# Minibinder design against a Brevibacillus reuszeri oxidoreductase

The target was an oxidoreductase from Brevibacillus reuszeri.

Target sequence: MHISEIRTVKKSYTFDYPGQVDCADIEVDGISFRELLESLGFDLISCLGWGAEDYQKDAISRLMLKNSGDLKENRHSLYVCPACGDMGCGGVSLEVVCTDDIVIWRDFGFEYNYGDQGVSREKLKNVGPYYFNWNNYSQEIEKTYGLGNLLPSLDISDEEIKAKLETLYNDFIKDNS

Starting binder: NLAGLSIGERALVDPVVQRQIARIKAEDSLDKKLDMIVKASKNFAERQNSTDIGDLEDILKAILHAVFGN

This is the structural model for those sequences.
């Protein structure tokens, strides 16, 4: 079992949309994970170090195994669409486990956060597994908060937003009856 | 970002919101549709650097009408 060194570094990228994105990129033994994924045909950036405050904190918490994965079967998002900022356009996911202070990244795949397309593993079958010491891993993941763009979060829960939406929906149905 | 548009109008021309509307329309479950509208609206408000609940309500209304109306 080879223990890899993980680093998280600030990167700036420019896309036709949404323009410039400053984010974290992940390096494994000095090799950029974005560049690895590009060589496999994926134009994605990490889910770390950019976006709204609560999104960044949630990504860190999930990858630190303080929360469950954000995808079906407890899988974790890792690289996402720079326009969506999530798995909505498809992205790279994985299994993350920790045992005896070793973090394992394994079972990389491509999937969406909607529908029933499942996980496509063919292009990613030779990626990983990777093994990290917990102290190196946790330190590098935690430092991504605010490393790139940091946007304010709304101070309202999803449940409260849904209640407002239900009222609007009922008004819409009533008005169009 | 087009000058003179309300935040709801800006949502409806946003490329990410347009893709989200298409996905929402394809969903069969009303409850799931509403959950997806919540996420799309919150995401757009945050990308606009808005913490105003009135803005969020305008975005919710715009996306709702795009999904369920003509």
């Amino acid at each position: 079992m080879h223990i890899s060194e993980i680093r998280t570094v600030k990167k700036s990228y420019t896309f036709d949309y949404p323009g410039q994105v400053d984010c974290a990129d992940i390096e494994v033994d000095g090799i950029s994970f974005r560049e690895l994924l590009e060589s496999l045909g994926f134009d994605l950036i990490s889910c770390l170090g950019w976006g709204a405050e609560d999104y960044q904190k949630d990504a860190i918490s999930r990858l630190m195994l303080k929360n469950s994965g954000d995808l079906k079967e407890n899988r974790h998002s890792l690289y996402v669409c720079p326009a969506c900022g999530d798995m909505g356009c498809g992205g790279v996911s994985l299994e993350v486990v920790c045992t005896d202070d070793i973090v394992i990244w394994r079972d990389f795949g491509f999937e969406y956060n909607y529908g029933d397309q499942g996980v496509s593993r063919e292009k990613l079958k030779n990626v990983g597994p990777y093994y990290f010491n917990w102290n190196n891993y946790s330190q590098e993941i935690e430092k991504t908060y605010g490393l790139g763009n940091l946007l304010p979060s709304l101070d309202i829960s999803d449940e409260e937003i849904k209640a407002k939406l239900e009222t609007l929906y009922n008004d819409f149905i009533k008005d169009n009856s | 970002n087009l000058a003179g548009l309300s935040i709801g109008e800006r949502a409806l021309v946003d490329p990410v919101v347009q893709r989200q509307i298409a996905r929402i329309k394809a969903e069969d479950s009303l409850d799931k549709k509403l959950d997806m509208i919540v996420k799309a609206s919150k995401n757009f408000a945050e990308r606009q650097n808005s913490t105003d609940i009135g803005d969020l309500e305008d975005i919710l209304k715009a996306i709702l009408h795009a999904v369920f109306g003509n």

All structures and binding outcomes here were computed, and none was tested experimentally.

## K42Y

Relative to the starting design, K42Y made the predicted interaction much weaker. Lys42, in the binder's third helix, had formed salt bridges with target Asp54 and Asp158 while resting against Ile161. Tyrosine touched target Leu154 and Ile161 but had no charge to offer the aspartates, which probably explained the loss. The starting sequence remained the working design.

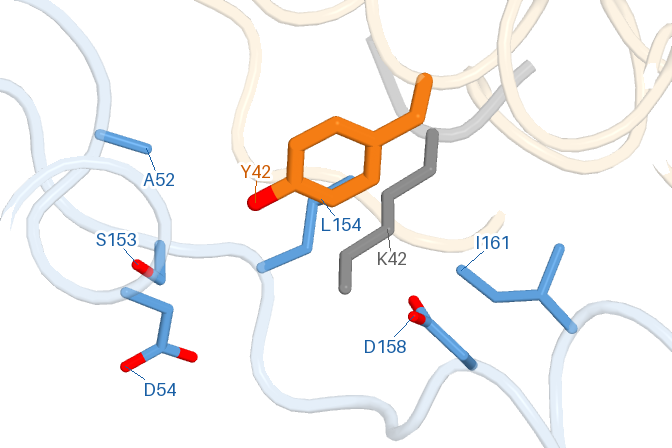
K42Y with target Asp54, Leu154, Asp158 and Ile161, showing the old side chain in gray, the new one in orange and target residues in blue. These views use one predicted model apiece and draw its polar contacts as dashes; the text goes by what most predictions agree on, which may be fewer bonds.

## D31E, L34F and G69A

With D31E, L34F and G69A in place, the binder was predicted to bind about as before. In its third helix, Glu31 preserved the salt bridge to target Lys162, and Phe34 reached beyond target Leu165 to Glu166 and Tyr169. Binder Ala69, like the glycine, only grazed target Phe172. The broader contact brought no net gain, and the set was not kept.

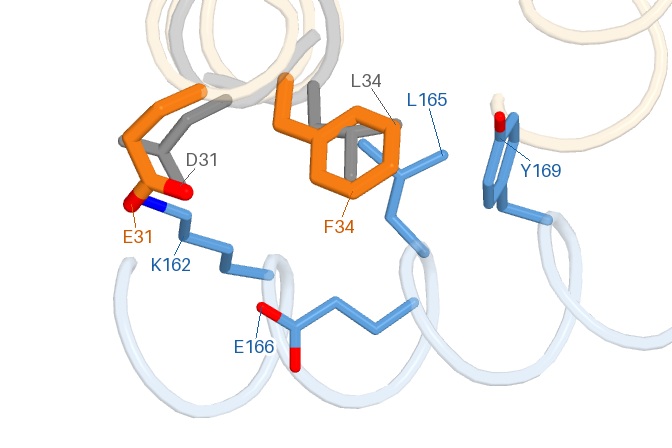
L34F and D31E with target Lys162, Leu165, Glu166 and Tyr169.

## D35T, E57Q and L60V

Binding was modeled for D35T, E57Q and L60V together, and it suffered. Binder Thr35 made a hydrogen bond to target Lys162 in place of a salt bridge. In the binder's fourth helix, Gln57 gave up the salt bridge to target Lys164, and the shorter Val60 reached target Leu165 but no longer Ile161. Lost charge pairing and looser packing could both have contributed. The replacements were dropped.

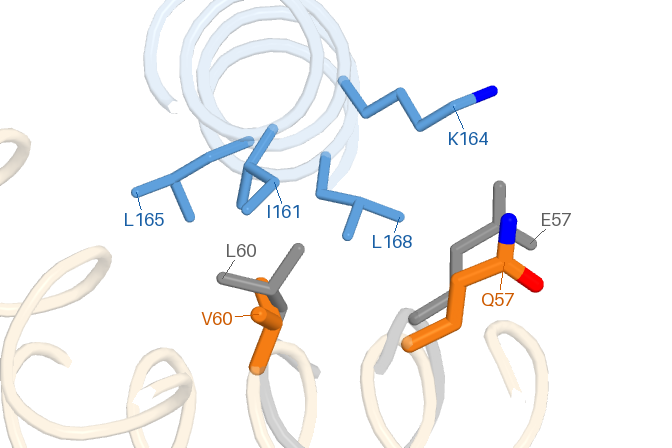
L60V and E57Q with target Ile161, Lys164, Leu165 and Leu168.

## R23K

Compared with the working design, R23K weakened the predicted interaction. Arg23, in the binder's second helix, had hydrogen-bonded to the backbone of target Gly88 and lain against Gly88 and Tyr114. Lysine kept the hydrogen bond and the tyrosine contact but fitted less closely against the glycine. These small differences did not clearly explain the result, though arginine's flat guanidinium group may suit the site better. Arginine stayed.

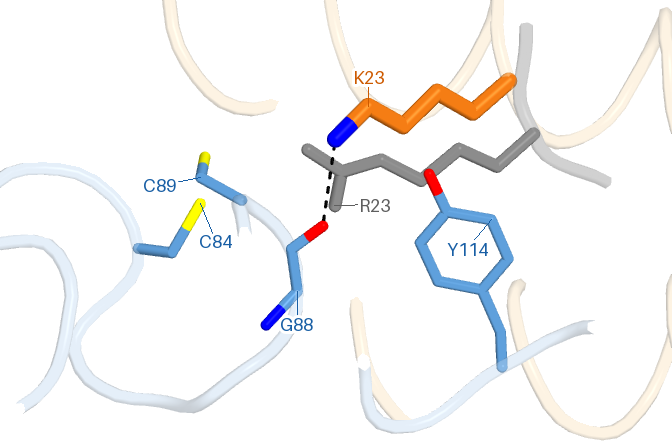
R23K with target Cys84, Gly88, Cys89 and Tyr114.

## K42R

Once K42R was introduced, the binder was predicted to hold the target more tightly. Binder Arg42 lost the lysine's salt bridge to target Asp54, but kept the one to Asp158 and the contact with Ile161, and added a hydrogen bond to the Ile156 backbone. Binder Glu46 also gained a hydrogen bond to the backbone of target Leu154. Arginine probably helped because it could serve a carboxylate and a backbone carbonyl at once. This became the working design.

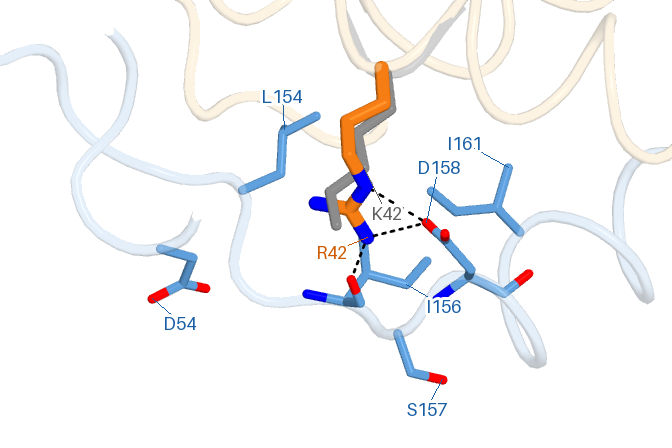
K42R with target Asp54, Ile156, Asp158 and Ile161.

## R23N, V38K and S50M

In the models, R23N, V38K and S50M together hurt binding badly. Binder Asn23 hydrogen-bonded to target Tyr114 but lost the bond to Gly88. Val38, in the binder's third helix, had nestled against target Asp158, Ile161 and Lys162. Lysine there lost touch with Lys162, possibly through charge repulsion, and the salt bridge from binder Asp35 to that residue disappeared. Binder Met50, like the serine, only brushed target Leu154. The step was discarded.

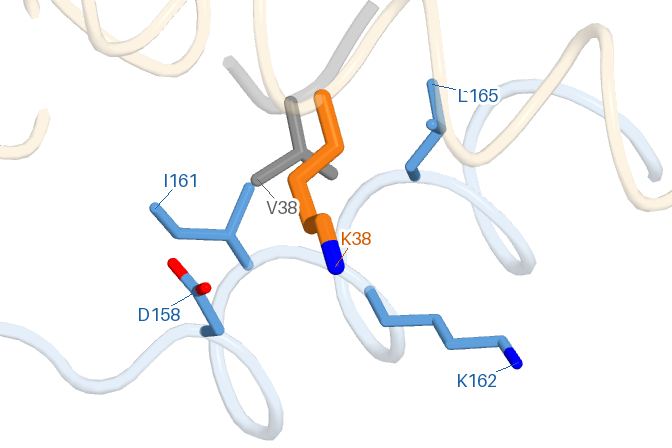
V38K with target Asp158, Ile161, Lys162 and Leu165.

## R23I, M36W and V38N

Against the working design, R23I, M36W and V38N made the computed interaction far weaker. Binder Ile23 touched target Tyr114 but had no side-chain donor for the Gly88 backbone. Binder Trp36 rested on Tyr114, as the methionine had. Binder Asn38 hydrogen-bonded to target Asp158 while losing contact with Lys162. Swapping a polar anchor for a hydrophobic residue, and a hydrophobic one for a polar residue, may both have been costly. None was carried forward.

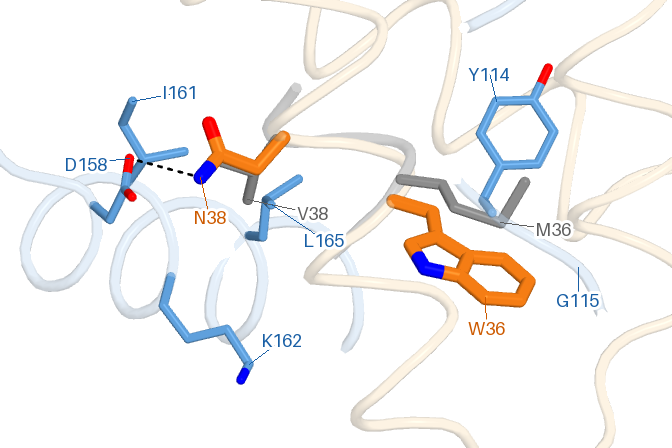
V38N and M36W with target Tyr114, Asp158, Ile161 and Lys162.

## R23K, M36Q and V38L

Carrying R23K, M36Q and V38L, the binder was expected to bind much more loosely. Its Lys23 hydrogen-bonded to target Gly88 and Tyr114, but its Gln36 lost the methionine's contact with Tyr114. Binder Leu38 met the same residues as valine, yet nearby Arg42 left target Ile161 and Glu46 left target Leu154, perhaps because of the extra bulk. R23K had already been unfavorable alone, and the shares of the other replacements could not be separated. The working design was unchanged.

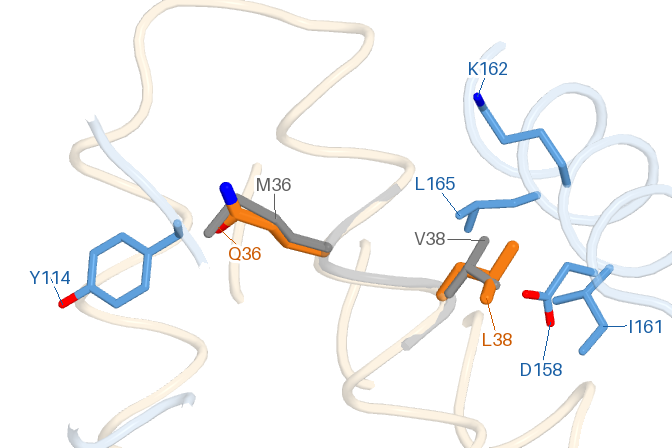
V38L and M36Q with target Tyr114, Asp158, Ile161 and Lys162.

## L34M

L34M neither helped nor hurt predicted binding appreciably. Binder Met34 extended the leucine's contact with target Leu165 to Glu166 and Tyr169, much as phenylalanine had. Additional nonpolar contact here appeared to be worth little, and leucine was retained.

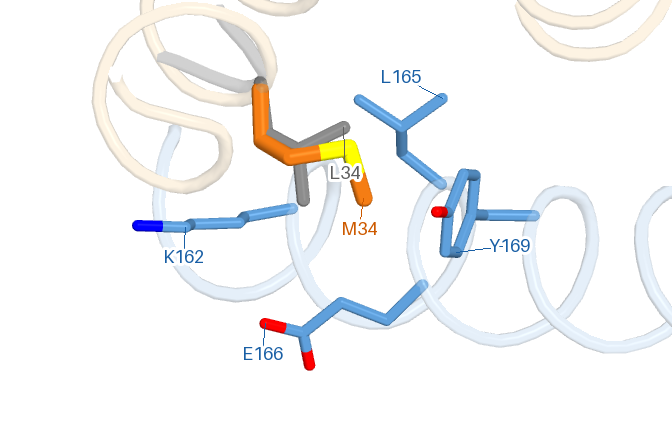
L34M with target Lys162, Leu165, Glu166 and Tyr169.

## L30M, D31Y and T51F

Relative to the working design, L30M, D31Y and T51F weakened the modeled interaction. Binder Met30 still touched target Tyr169, while binder Tyr31 lay against target Lys162 without the aspartate's salt bridge. In a binder loop, Phe51 spread from target Pro152 onto Ser153 and Leu154, but binder Asn49 lost contact with Pro152. The missing charge pair may have outweighed the added aromatic surface. The set was dropped.

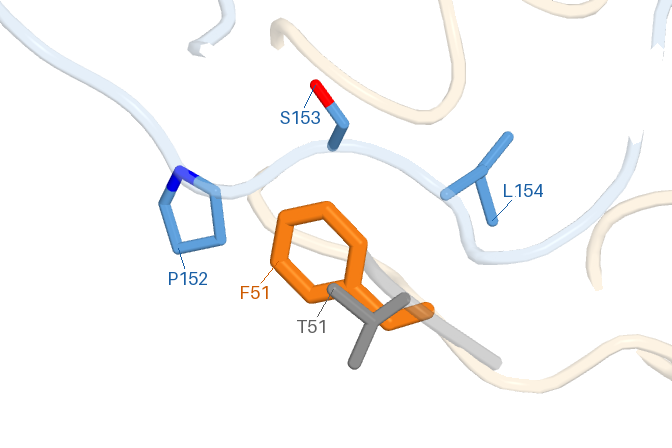
T51F with target Pro152, Ser153 and Leu154.

## L34K, N43R and N49G

After L34K, N43R and N49G, the binder was predicted to bind more tightly. Binder Lys34 lay along target Leu165, Glu166 and Tyr169 and added a salt bridge to Glu166, which the nonpolar side chains could not make. Asn43, in the binder's third helix, had hydrogen-bonded to the backbone of target Cys84. Arginine kept that bond, added one to the Gly85 backbone, touched Tyr55 and formed a salt bridge with Asp86. Binder Gly49 largely gave up contact with target Pro152.

Better charge matching was a plausible cause, although no replacement was tested alone. All three entered the working design.

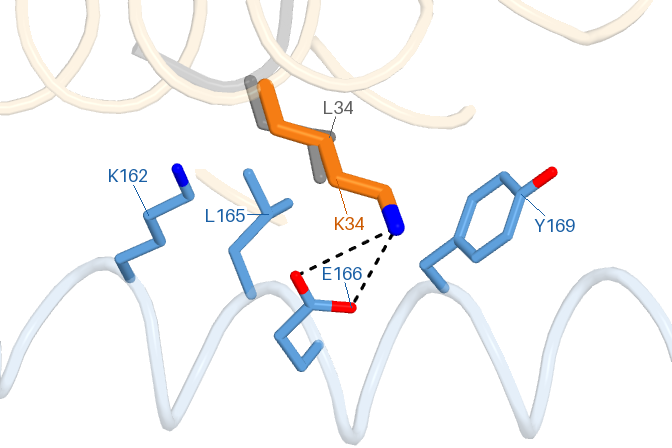
L34K with target Lys162, Leu165, Glu166 and Tyr169.

## V16L

Binding was computed for V16L, which hurt it greatly. In the binder's second helix, Leu16 touched target Tyr17, Ala83 and Cys84, just as valine had, so the contacts did not explain the drop. The site may only fit a compact side chain. Valine was kept.

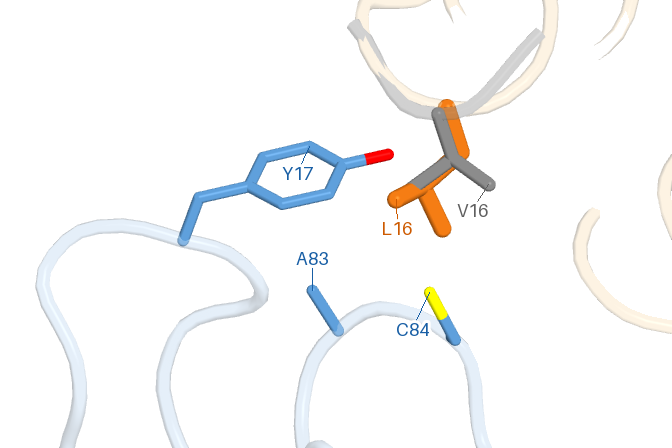
V16L with target Tyr17, Ala83 and Cys84.

## R42V, R43H and L64I

Compared with the working design, R42V, R43H and L64I made the predicted interaction much weaker. Binder Val42 touched target Leu154 and Ile161 but lost the bonds to Asp158 and Ile156. Binder His43 held the backbone of target Cys84 but not Gly85 or Asp86. In the binder's fourth helix, Ile64 traded target Leu165 for Phe172 while keeping Leu168 and Tyr169. Losing the charge at position 42 probably contributed, as with K42Y. The step was discarded.

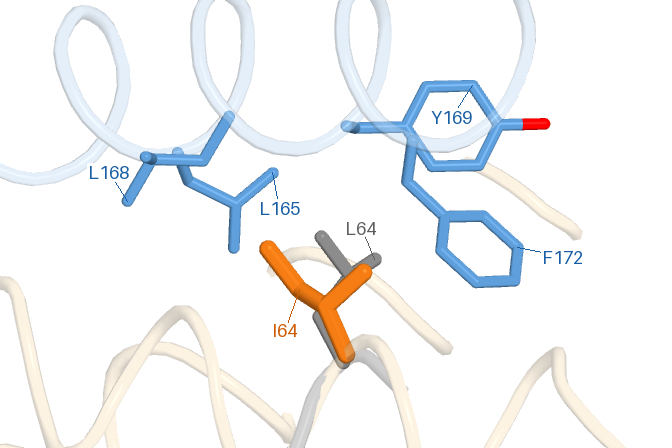
L64I with target Leu165, Leu168, Tyr169 and Phe172.

## S50A

With S50A, the binder was expected to hold the target more loosely. Both side chains at this binder loop position only grazed target Leu154, so direct contacts offered no explanation. The serine hydroxyl may have supported the loop's shape, and it was retained.

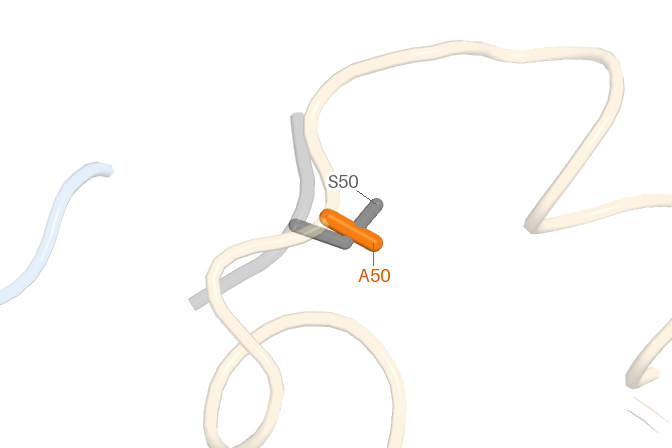
S50A, with no target residue near enough to be drawn.

## R47V, F68V and G69L

Together, R47V, F68V and G69L left modeled binding about the same. Binder position 47 had only glancing contacts before and after. Near the binder's C-terminus, Val68 lost target Tyr169 but kept Phe172, and Leu69 settled against Phe172, possibly compensating. Binder Arg43 also lost its bonds to target Gly85 and Asp86 and gained one to the Ala83 backbone, suggesting that the Asp86 salt bridge was not essential. The working design stayed as it was.

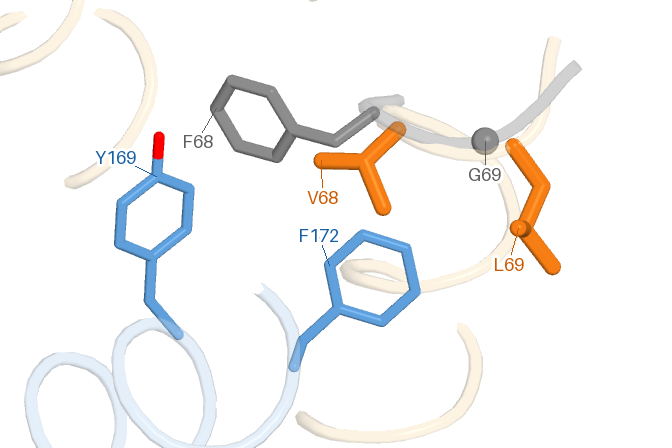
F68V and G69L with target Tyr169 and Phe172.

## V16K, R23S and K34R

Against the working design, V16K, R23S and K34R made the computed interaction far weaker. Binder Lys16 touched target Cys84 but lost Tyr17 and Ala83, and binder Ser23 lost the hydrogen bonds to target Gly88 and Tyr114. Binder Arg34 kept the salt bridge to target Glu166 while leaving Tyr169. Earlier single replacements made positions 16 and 23 the likelier causes. None was adopted.

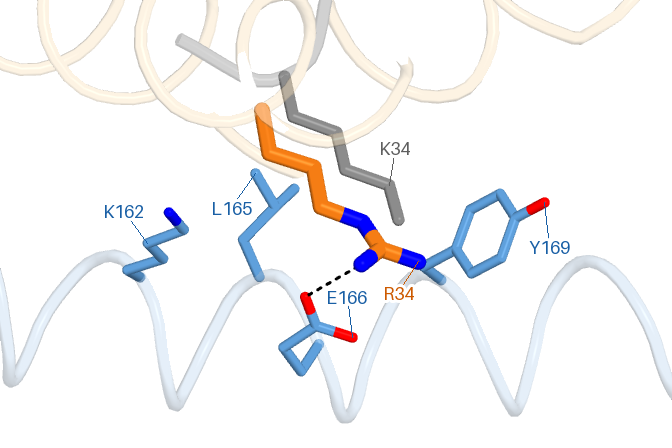
K34R with target Lys162, Leu165, Glu166 and Tyr169.

## D52E

Once D52E was made, the binder was predicted to bind much as before. Either acid at this binder loop position only skimmed target Leu154, so the extra length probably had little to act on. Aspartate was kept.

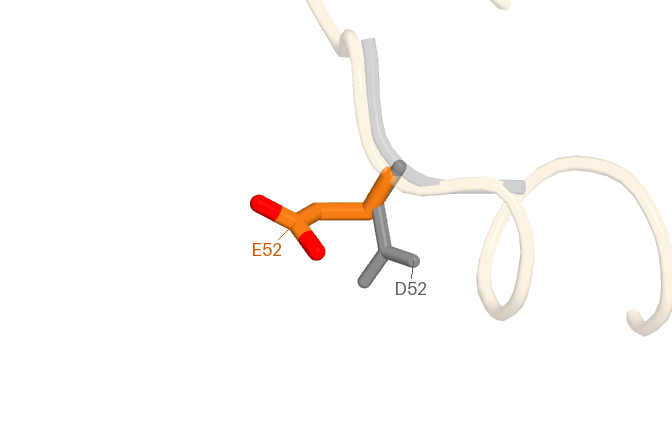
D52E, with no target residue near enough to be drawn.

## Final design

The best design carried L34K, K42R, N43R and N49G. It was predicted to bind far better than the starting design, and its interface was modeled with confidence.

Final binder: NLAGLSIGERALVDPVVQRQIARIKAEDSLDKKKDMIVKASRRFAERQGSTDIGDLEDILKAILHAVFGN

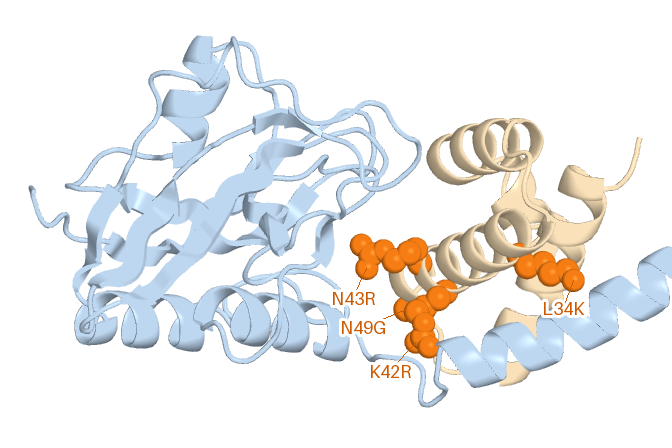
The final complex, with the target in pale blue, the binder in pale orange and side chains that differ from the start as orange spheres.

## What the predictions favor

The predictions favored a hydrophobic face against target Ile161, Leu165, Leu168, Tyr169 and Phe172, supplied by binder Leu30, Ile37, Val38, Leu56, Leu60, Leu64 and Phe68. Around it, they favored matched charges. The clearest case was binder Arg42, which engaged target Asp158 and the Ile156 backbone. Binder Lys34 and Arg43, facing target Glu166 and Asp86, were supported only as part of a group. Binder Asp31 and Asp35 paired with target Lys162, and binder Glu57 with target Lys164.

In the binder's second helix, the models preferred a compact Val16 against target Tyr17, Ala83 and Cys84, and Arg23 at target Gly88 and Tyr114. They also preferred serine to alanine at binder position 50.

The predictions argued against removing the positive charge at binder position 42, enlarging Val16 or replacing Arg23, even with lysine. Sets that altered binder Val38 or neutralized the binder acids facing target lysines also fared worse, with individual blame uncertain. Extra nonpolar contact at binder position 34 brought no predicted gain.